Substitutions in a nanobody against ribosomal protein S18-alanine N-acetyltransferase

The target is bacterial ribosomal protein S18-alanine N-acetyltransferase: MTSIINVTPQNQDVHLDRILTIETLSFTSPWSPNAFAEEVRNPISRLWVLVVNKALMGYICFWMFDTEIQVLNIAVHPKARGRGFAEHLLAKMIESGMSKGIHQVWLEVRLSNLAAQGLYRKLGFEEVGRRPRYYKDTNEDAIVMSLTLSEGIIQRRVAN

The binder starts as this nanobody: QVQLQESGGGLVQAGGSLRLSCAKSGRNFKLFTVGWFRQAPGKEREFVAAISGLGGTTNYADSVKGRFTILRDKGMNTAYLQMNSLEPEDTAVYYCAADPMDRLDPDNLIFWGQGTQVTVSS

The two are predicted to dock like this:
Amino acid sequence: MTSIINVTPQNQDVHLDRILTIETLSFTSPWSPNAFAEEVRNPISRLWVLVVNKALMGYICFWMFDTEIQVLNIAVHPKARGRGFAEHLLAKMIESGMSKGIHQVWLEVRLSNLAAQGLYRKLGFEEVGRRPRYYKDTNEDAIVMSLTLSEGIIQRRVAN
Amino acid sequence: QVQLQESGGGLVQAGGSLRLSCAKSGRNFKLFTVGWFRQAPGKEREFVAAISGLGGTTNYADSVKGRFTILRDKGMNTAYLQMNSLEPEDTAVYYCAADPMDRLDPDNLIFWGQGTQVTVSS
Repeated sequence: MTSIINVTPQNQDVHLDRILTIETLSFTSPWSPNAFAEEVRNPISRLWVLVVNKALMGYICFWMFDTEIQVLNIAVHPKARGRGFAEHLLAKMIESGMSKGIHQVWLEVRLSNLAAQGLYRKLGFEEVGRRPRYYKDTNEDAIVMSLTLSEGIIQRRVAN
Repeated sequence: QVQLQESGGGLVQAGGSLRLSCAKSGRNFKLFTVGWFRQAPGKEREFVAAISGLGGTTNYADSVKGRFTILRDKGMNTAYLQMNSLEPEDTAVYYCAADPMDRLDPDNLIFWGQGTQVTVSS
């Protein structure tokens, strides 16, 4: 059974330890517990976890505001990689964004992370810029990528 | 692709004022960091001012503090550089730059305009 669960202030204690485990295994400069908690409290932020057979396999953190998404963090447990879980998280985020009138998705990725870049290009992301020496641990460039979602799709303004 | 268009440059006497504008194509600048840079003949491009997308935090080069102000309009599609008390040393091509992520490092802004000439006569 595969499900995506939104992490909220009410359920974060169930999920945060598993998120932090994956984060520490995935990054040399991992987010702190407080950084995740701040995003859980942030009204424009979404923290989703992917659960497969009751096991947390990965997560995505992104801002959704006005007509844009900015992906802040995404990871899949190292032992669960290569099974399409990152793609599933991104596809669900994109689907949610389209239903809410999001026009543009932005992300940053290490120049050396060819697997992630390949996945983003498969989903329609394109390189739009670079940040020289952005990642302090390796002194490597970030690639800034963007996905345009159905230019011209108009959502009715939500009444108050 | 994001495109930036500067305007408002020109010739002005020392002590005068100009307001530069930077318009972004498509959606507004609301969460974009926007910066202004300038390049005088024979010099490297240098930072002038930036305003963050979230919170509206501003940063200025020491050489322009108190004289220049970076602003956004309410629609968030246009950023401005108000330049007061202009000096001949302010003569340069002024570039608008922007970044879609909320960054405060003006050296990492990834979208650039074509530039507008500002000339300050003595």

The site spans several target strands and nearby loops. Binder CDR1 lies by target F65, D66, H103 and W106, and CDR2 meets target W63. CDR3 covers target Q70, W106 and V144, along with a more polar patch formed by E108, R131 and Y134. Numbering is sequential along each chain, with no antibody scheme. All structures and binding effects here are computed, not measured. Each trial modifies the best design so far, called the reference, and is compared with it.

Trial 1 makes the binder substitutions D102E, N108K and I110V, and the predicted effect is strongly negative. In the reference, binder N108 rests against target R131 with a backbone hydrogen bond, binder I110 covers target G129 and V144, and binder D102 has no lasting contact. The variant cannot be placed reliably. Lysine may repel the arginine and valine may cover less surface, but their effects cannot be separated.

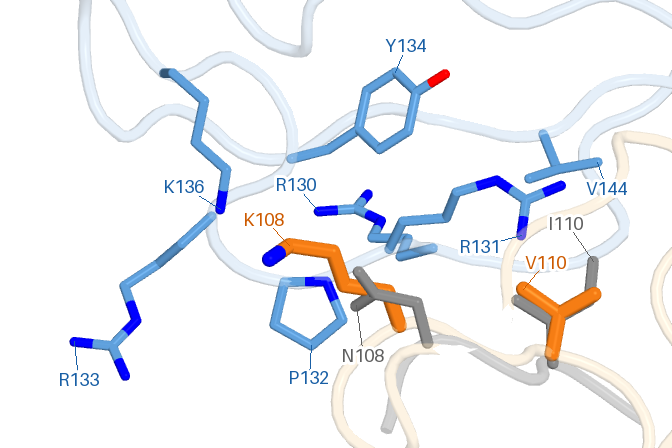
Binder I110V and N108K, with old side chains gray and new ones orange, near target R131, Y134 and V144 in blue. Here and below, any dashes link polar atoms that lie close in one sampled model; the text follows the consensus of the predictions, so the two can differ.

Trial 2 pairs D102R with I110V, also with a strongly negative predicted effect. No dependable binding arrangement emerges. Shortening binder I110 is common to both trials, which casts suspicion on it, although both also remove the aspartate at binder position 102.

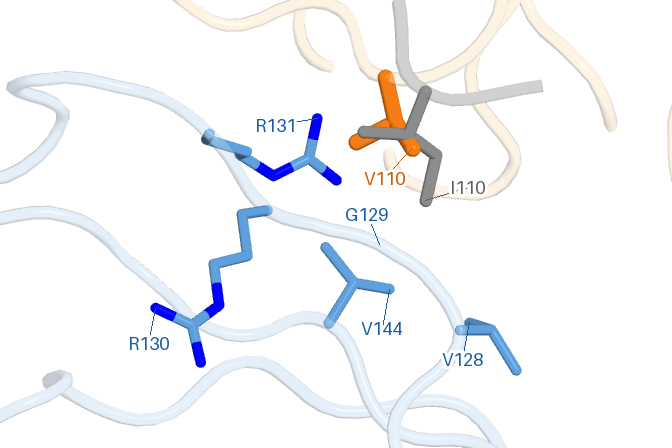
Binder I110V beside target V128, G129 and V144.

Trial 3 tries T57S and N108G. The predicted effect is negative. Binder T57 has no stable partner, whereas glycine at 108 removes a side chain lying against target R131 and could loosen CDR3. This is inference, since the variant's placement is uncertain.

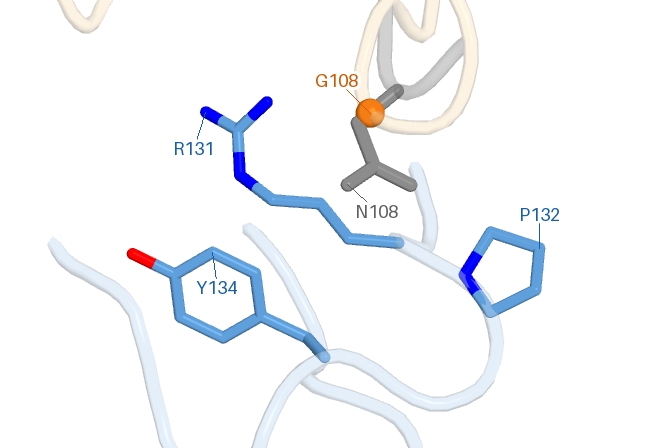
Binder N108G with target R131, P132 and Y134.

Trial 4 combines N28T, S52G and L54I, and the predicted effect is neutral. Binder position 28 loses its hydrogen bond to target D66, position 52 stays out of contact, and position 54 moves from target W63 to F65. The hydrogen bond appears dispensable, unless another change compensates. The reference stays.

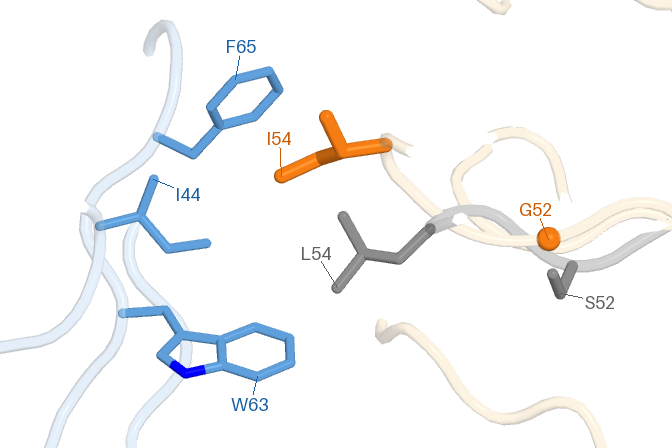
Binder L54I and S52G with target I44, W63 and F65.

In trial 5, R27G and N108S have a negative predicted effect. Glycine removes the binder side chain that leans on target H103, and serine offers target R131 less surface than asparagine. Either could matter, and there is no trustworthy model of the complex to distinguish them.

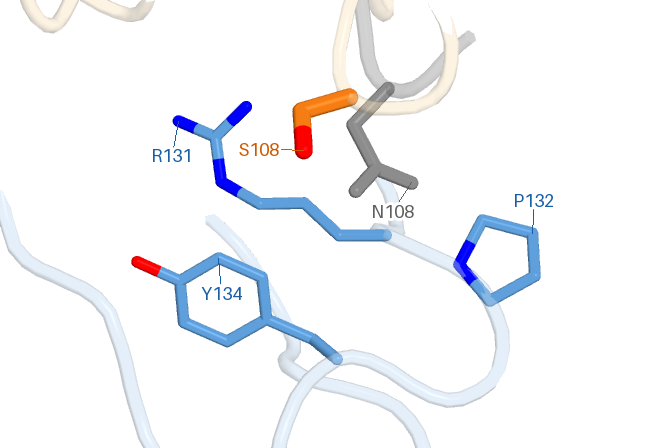
Binder N108S near target R131, P132 and Y134.

Trial 6 introduces R103V, N108G and I110V, for a strongly negative predicted effect. Binder R103, though near the like charge of target R131, forms a salt bridge with target E108 and a hydrogen bond with target Y134. Valine can do neither. Two other contacting side chains shrink at the same time, and the variant finds no clear placement.

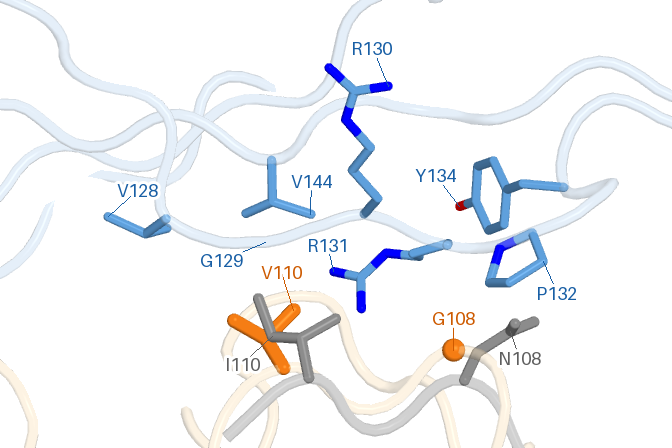
Binder I110V and N108G with target G129, R131, Y134 and V144.

Trial 7 makes L54Y and N108W, and the predicted effect is positive. Binder position 54 trades contact with target W63 for I44. Binder W108 keeps the backbone hydrogen bond to target R131, spreads across target R131, P132 and Y134, and hydrogen-bonds to the P132 backbone. Binder R103 also settles against target R131. A broad indole ring plausibly suits these arginine, proline and tyrosine surfaces, though the tyrosine at binder 54 may contribute. Both substitutions enter the reference.

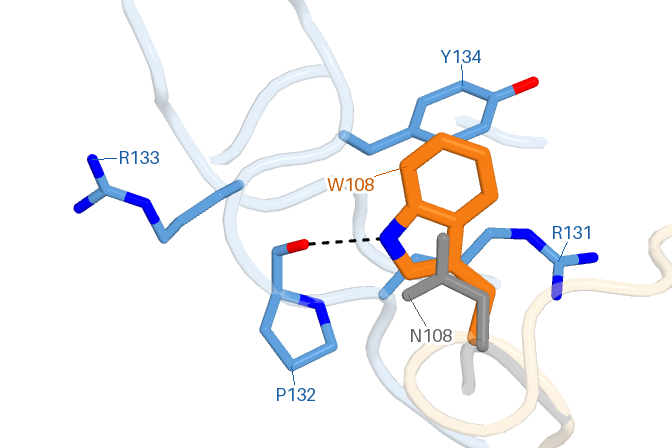
Binder N108W beside target R131, P132 and Y134.

Trial 8 tests M101F alone, with a positive predicted effect. Both side chains touch target Q70, W106, L107 and E108, so the partners alone do not explain the gain. A rigid ring may fit beside target W106 better than flexible methionine does. Binder F101 is carried forward.

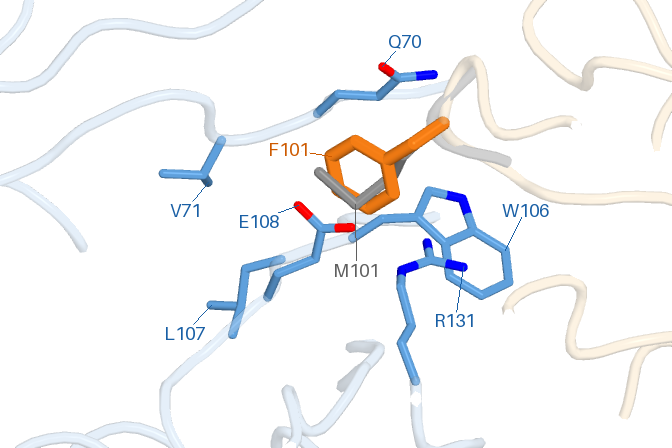
Binder M101F among target Q70, W106, L107 and E108.

For trial 9, with Y54H, D99R and F111M, the predicted effect is strongly negative. Binder D99 forms a salt bridge with target R131, so arginine would turn attraction into repulsion. The other substitutions replace rings lying against target I44 and W63, and against target W106 and V128. Charge reversal is a plausible cause, but it is not isolated and the new geometry is unreliable.

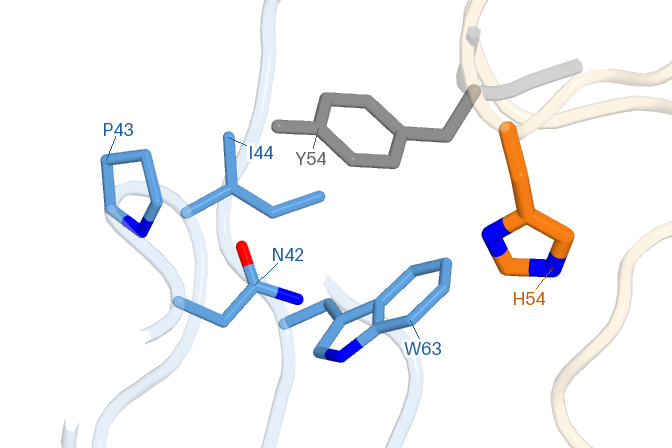
Binder Y54H, laid onto the reference's pose, near target I44 and W63.

Trial 10 brings together R27L, L31Y and F101N. Its predicted effect is strongly negative. Leucine cannot reproduce binder R27's side-chain hydrogen bonding, which may matter beside target H103. Tyrosine may crowd the place binder L31 occupies against target F65, E68 and Q70, and asparagine removes the ring beside target W106. Without a convincing modelled complex, all three remain suspects.

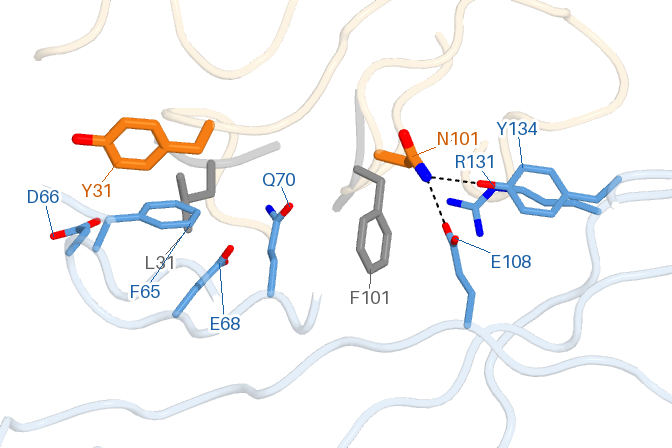
Binder F101N and L31Y with target F65, E68, Q70 and E108.

Trial 11 makes F32S, F101L and W108N, giving a negative predicted effect. Binder position 32 lets go of target E68 and W106, position 101 loses target L107, and position 108 loses target P132. The nanobody shifts: its Y54 gains target F65, while its R27 and K30 lose target H103 and F65, respectively. Reduced aromatic surface probably matters, but each substitution's share is unknown.

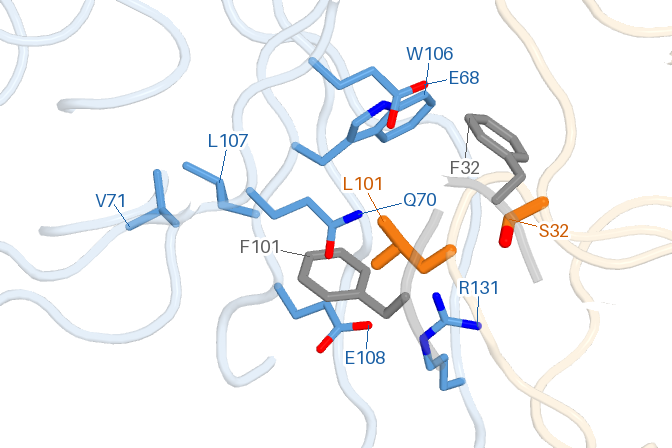
Binder F101L and F32S near target E68, Q70, W106 and L107.

In trial 12, F111E alone has a strongly negative predicted effect. Binder F111 sits against target W106 and V128, and the glutamate variant has no well-defined placement. A carboxylate is costly to strip of water, which likely makes it a poor match for this nonpolar patch.

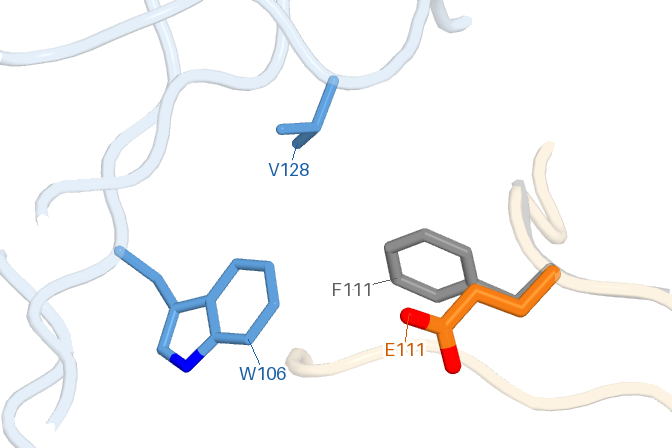
Binder F111E beside target W106 and V128.

Trial 13 tries N28R, and the predicted effect is neutral. The hydrogen bond to target D66 gives way to a glancing contact with target T67, and binder K30 loses its salt bridge to target D66. These polar links seem to add little on balance. The reference is unchanged.

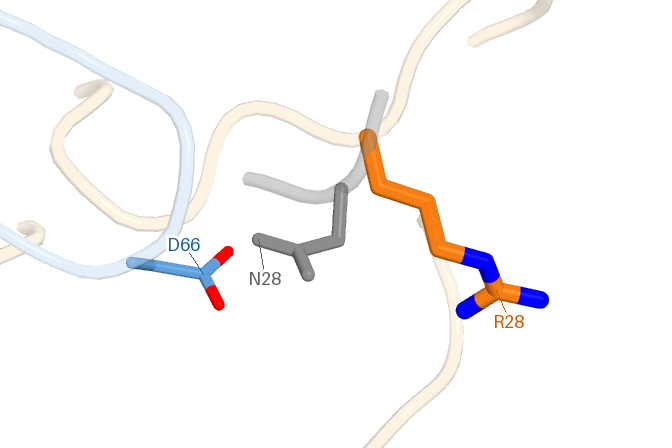
Binder N28R with target D66.

Trial 14 combines N28A, K30G and F111Y, for a positive predicted effect. Binder A28 and G30 give up the hydrogen bond and salt bridge to target D66 and only graze the surface. Binder Y111 keeps target W106 but loses V128, while binder Y54 gains target F65. These contacts do not readily explain the gain, though smaller residues might let CDR1 settle more comfortably. All three substitutions join the reference.

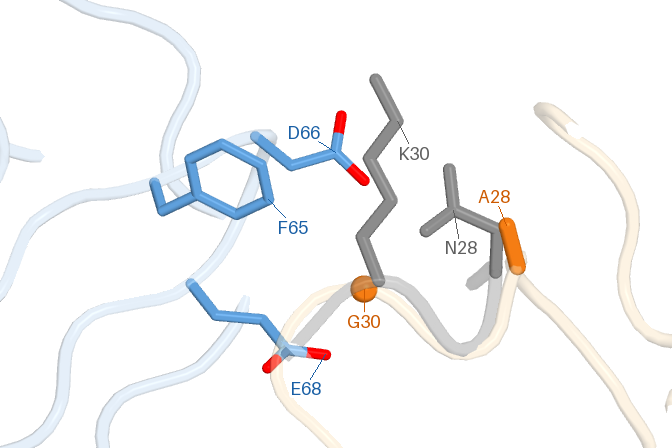
Binder K30G and N28A near target F65, D66 and E68.

Trial 15 tests A28T, with a neutral predicted effect. Alanine only brushes target E68, whereas threonine restores a hydrogen bond to target D66. Such a bond may merely replace one with water, which would fit the tolerance seen at this position. Binder A28 stays.

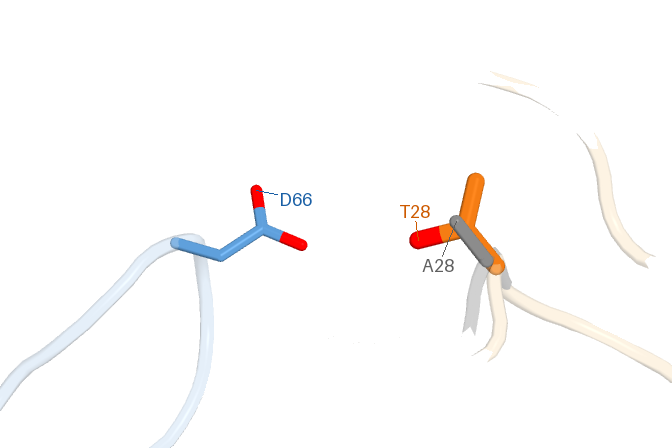
Binder A28T beside target D66.

Trial 16 makes the reversions Y54L and Y111F, and the predicted effect is neutral. Binder L54 retains target I44 and W63 but loses F65, and either ring at binder 111 meets target W106. This suggests, without proving, that the gains in trials 7 and 14 owe more to binder W108 and the CDR1 changes. The reference keeps both tyrosines.

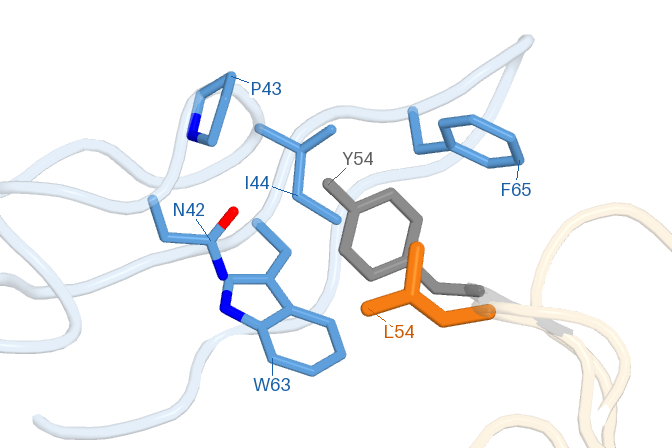
Binder Y54L with target I44, W63 and F65.

Trial 17 pairs R27W with F101W. The predicted effect is strongly negative. Binder position 27 still touches target H103, and position 101 still meets target Q70, W106, L107 and E108, so the contacts leave the loss unexplained. Tryptophan may be too bulky at either position.

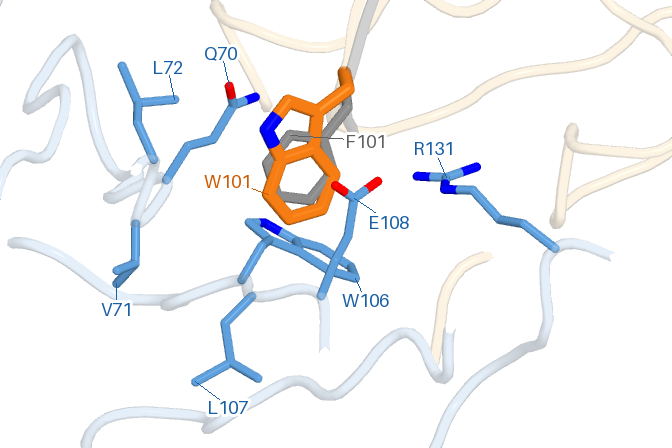
Binder F101W among target Q70, W106, L107 and E108.

The best design is the reference from trial 14, carrying N28A, K30G, L54Y, M101F, N108W and F111Y. Their combined predicted effect relative to the start is strongly positive, and the interface is modelled with moderate confidence.

Its sequence is: QVQLQESGGGLVQAGGSLRLSCAKSGRAFGLFTVGWFRQAPGKEREFVAAISGYGGTTNYADSVKGRFTILRDKGMNTAYLQMNSLEPEDTAVYYCAADPFDRLDPDWLIYWGQGTQVTVSS

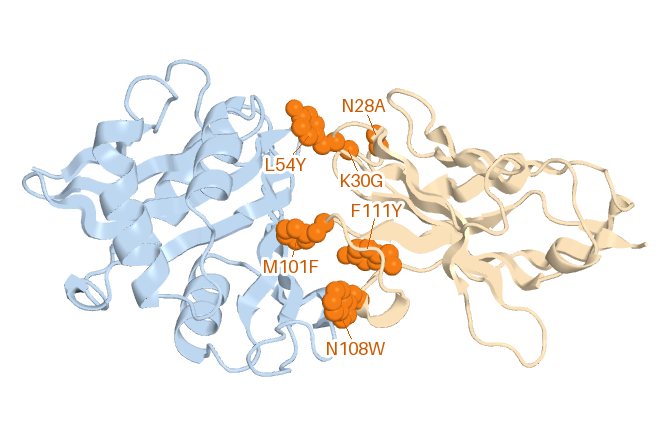
The whole final complex, with the target pale blue, the binder pale orange and side chains that differ from the start as orange spheres.

Against this target, the predictions favor an interface carried by CDR3, with aromatic side chains of fitting size. Phenylalanine at binder 101 and phenylalanine or tyrosine at binder 111 meet target W106, as do binder F32 and P100. Tryptophan at binder 108 covers target R131, P132 and Y134. The favored designs also keep binder D99 and R103 paired with target R131 and E108, binder I110 against target V144, and binder R27 and L31 against target H103 and F65, although these residues are only tested in combinations.

Binder position 54 accepts leucine, isoleucine or tyrosine, position 28 is permissive, and position 30 can be glycine, with no evident need to bond to target D66. The predictions argue most directly against glutamate at binder 111. With less certainty about the individual cause, they also disfavor reversing the binder's charge at 99, shortening 110, putting glycine, serine or lysine at 108, and putting asparagine or tryptophan at 101.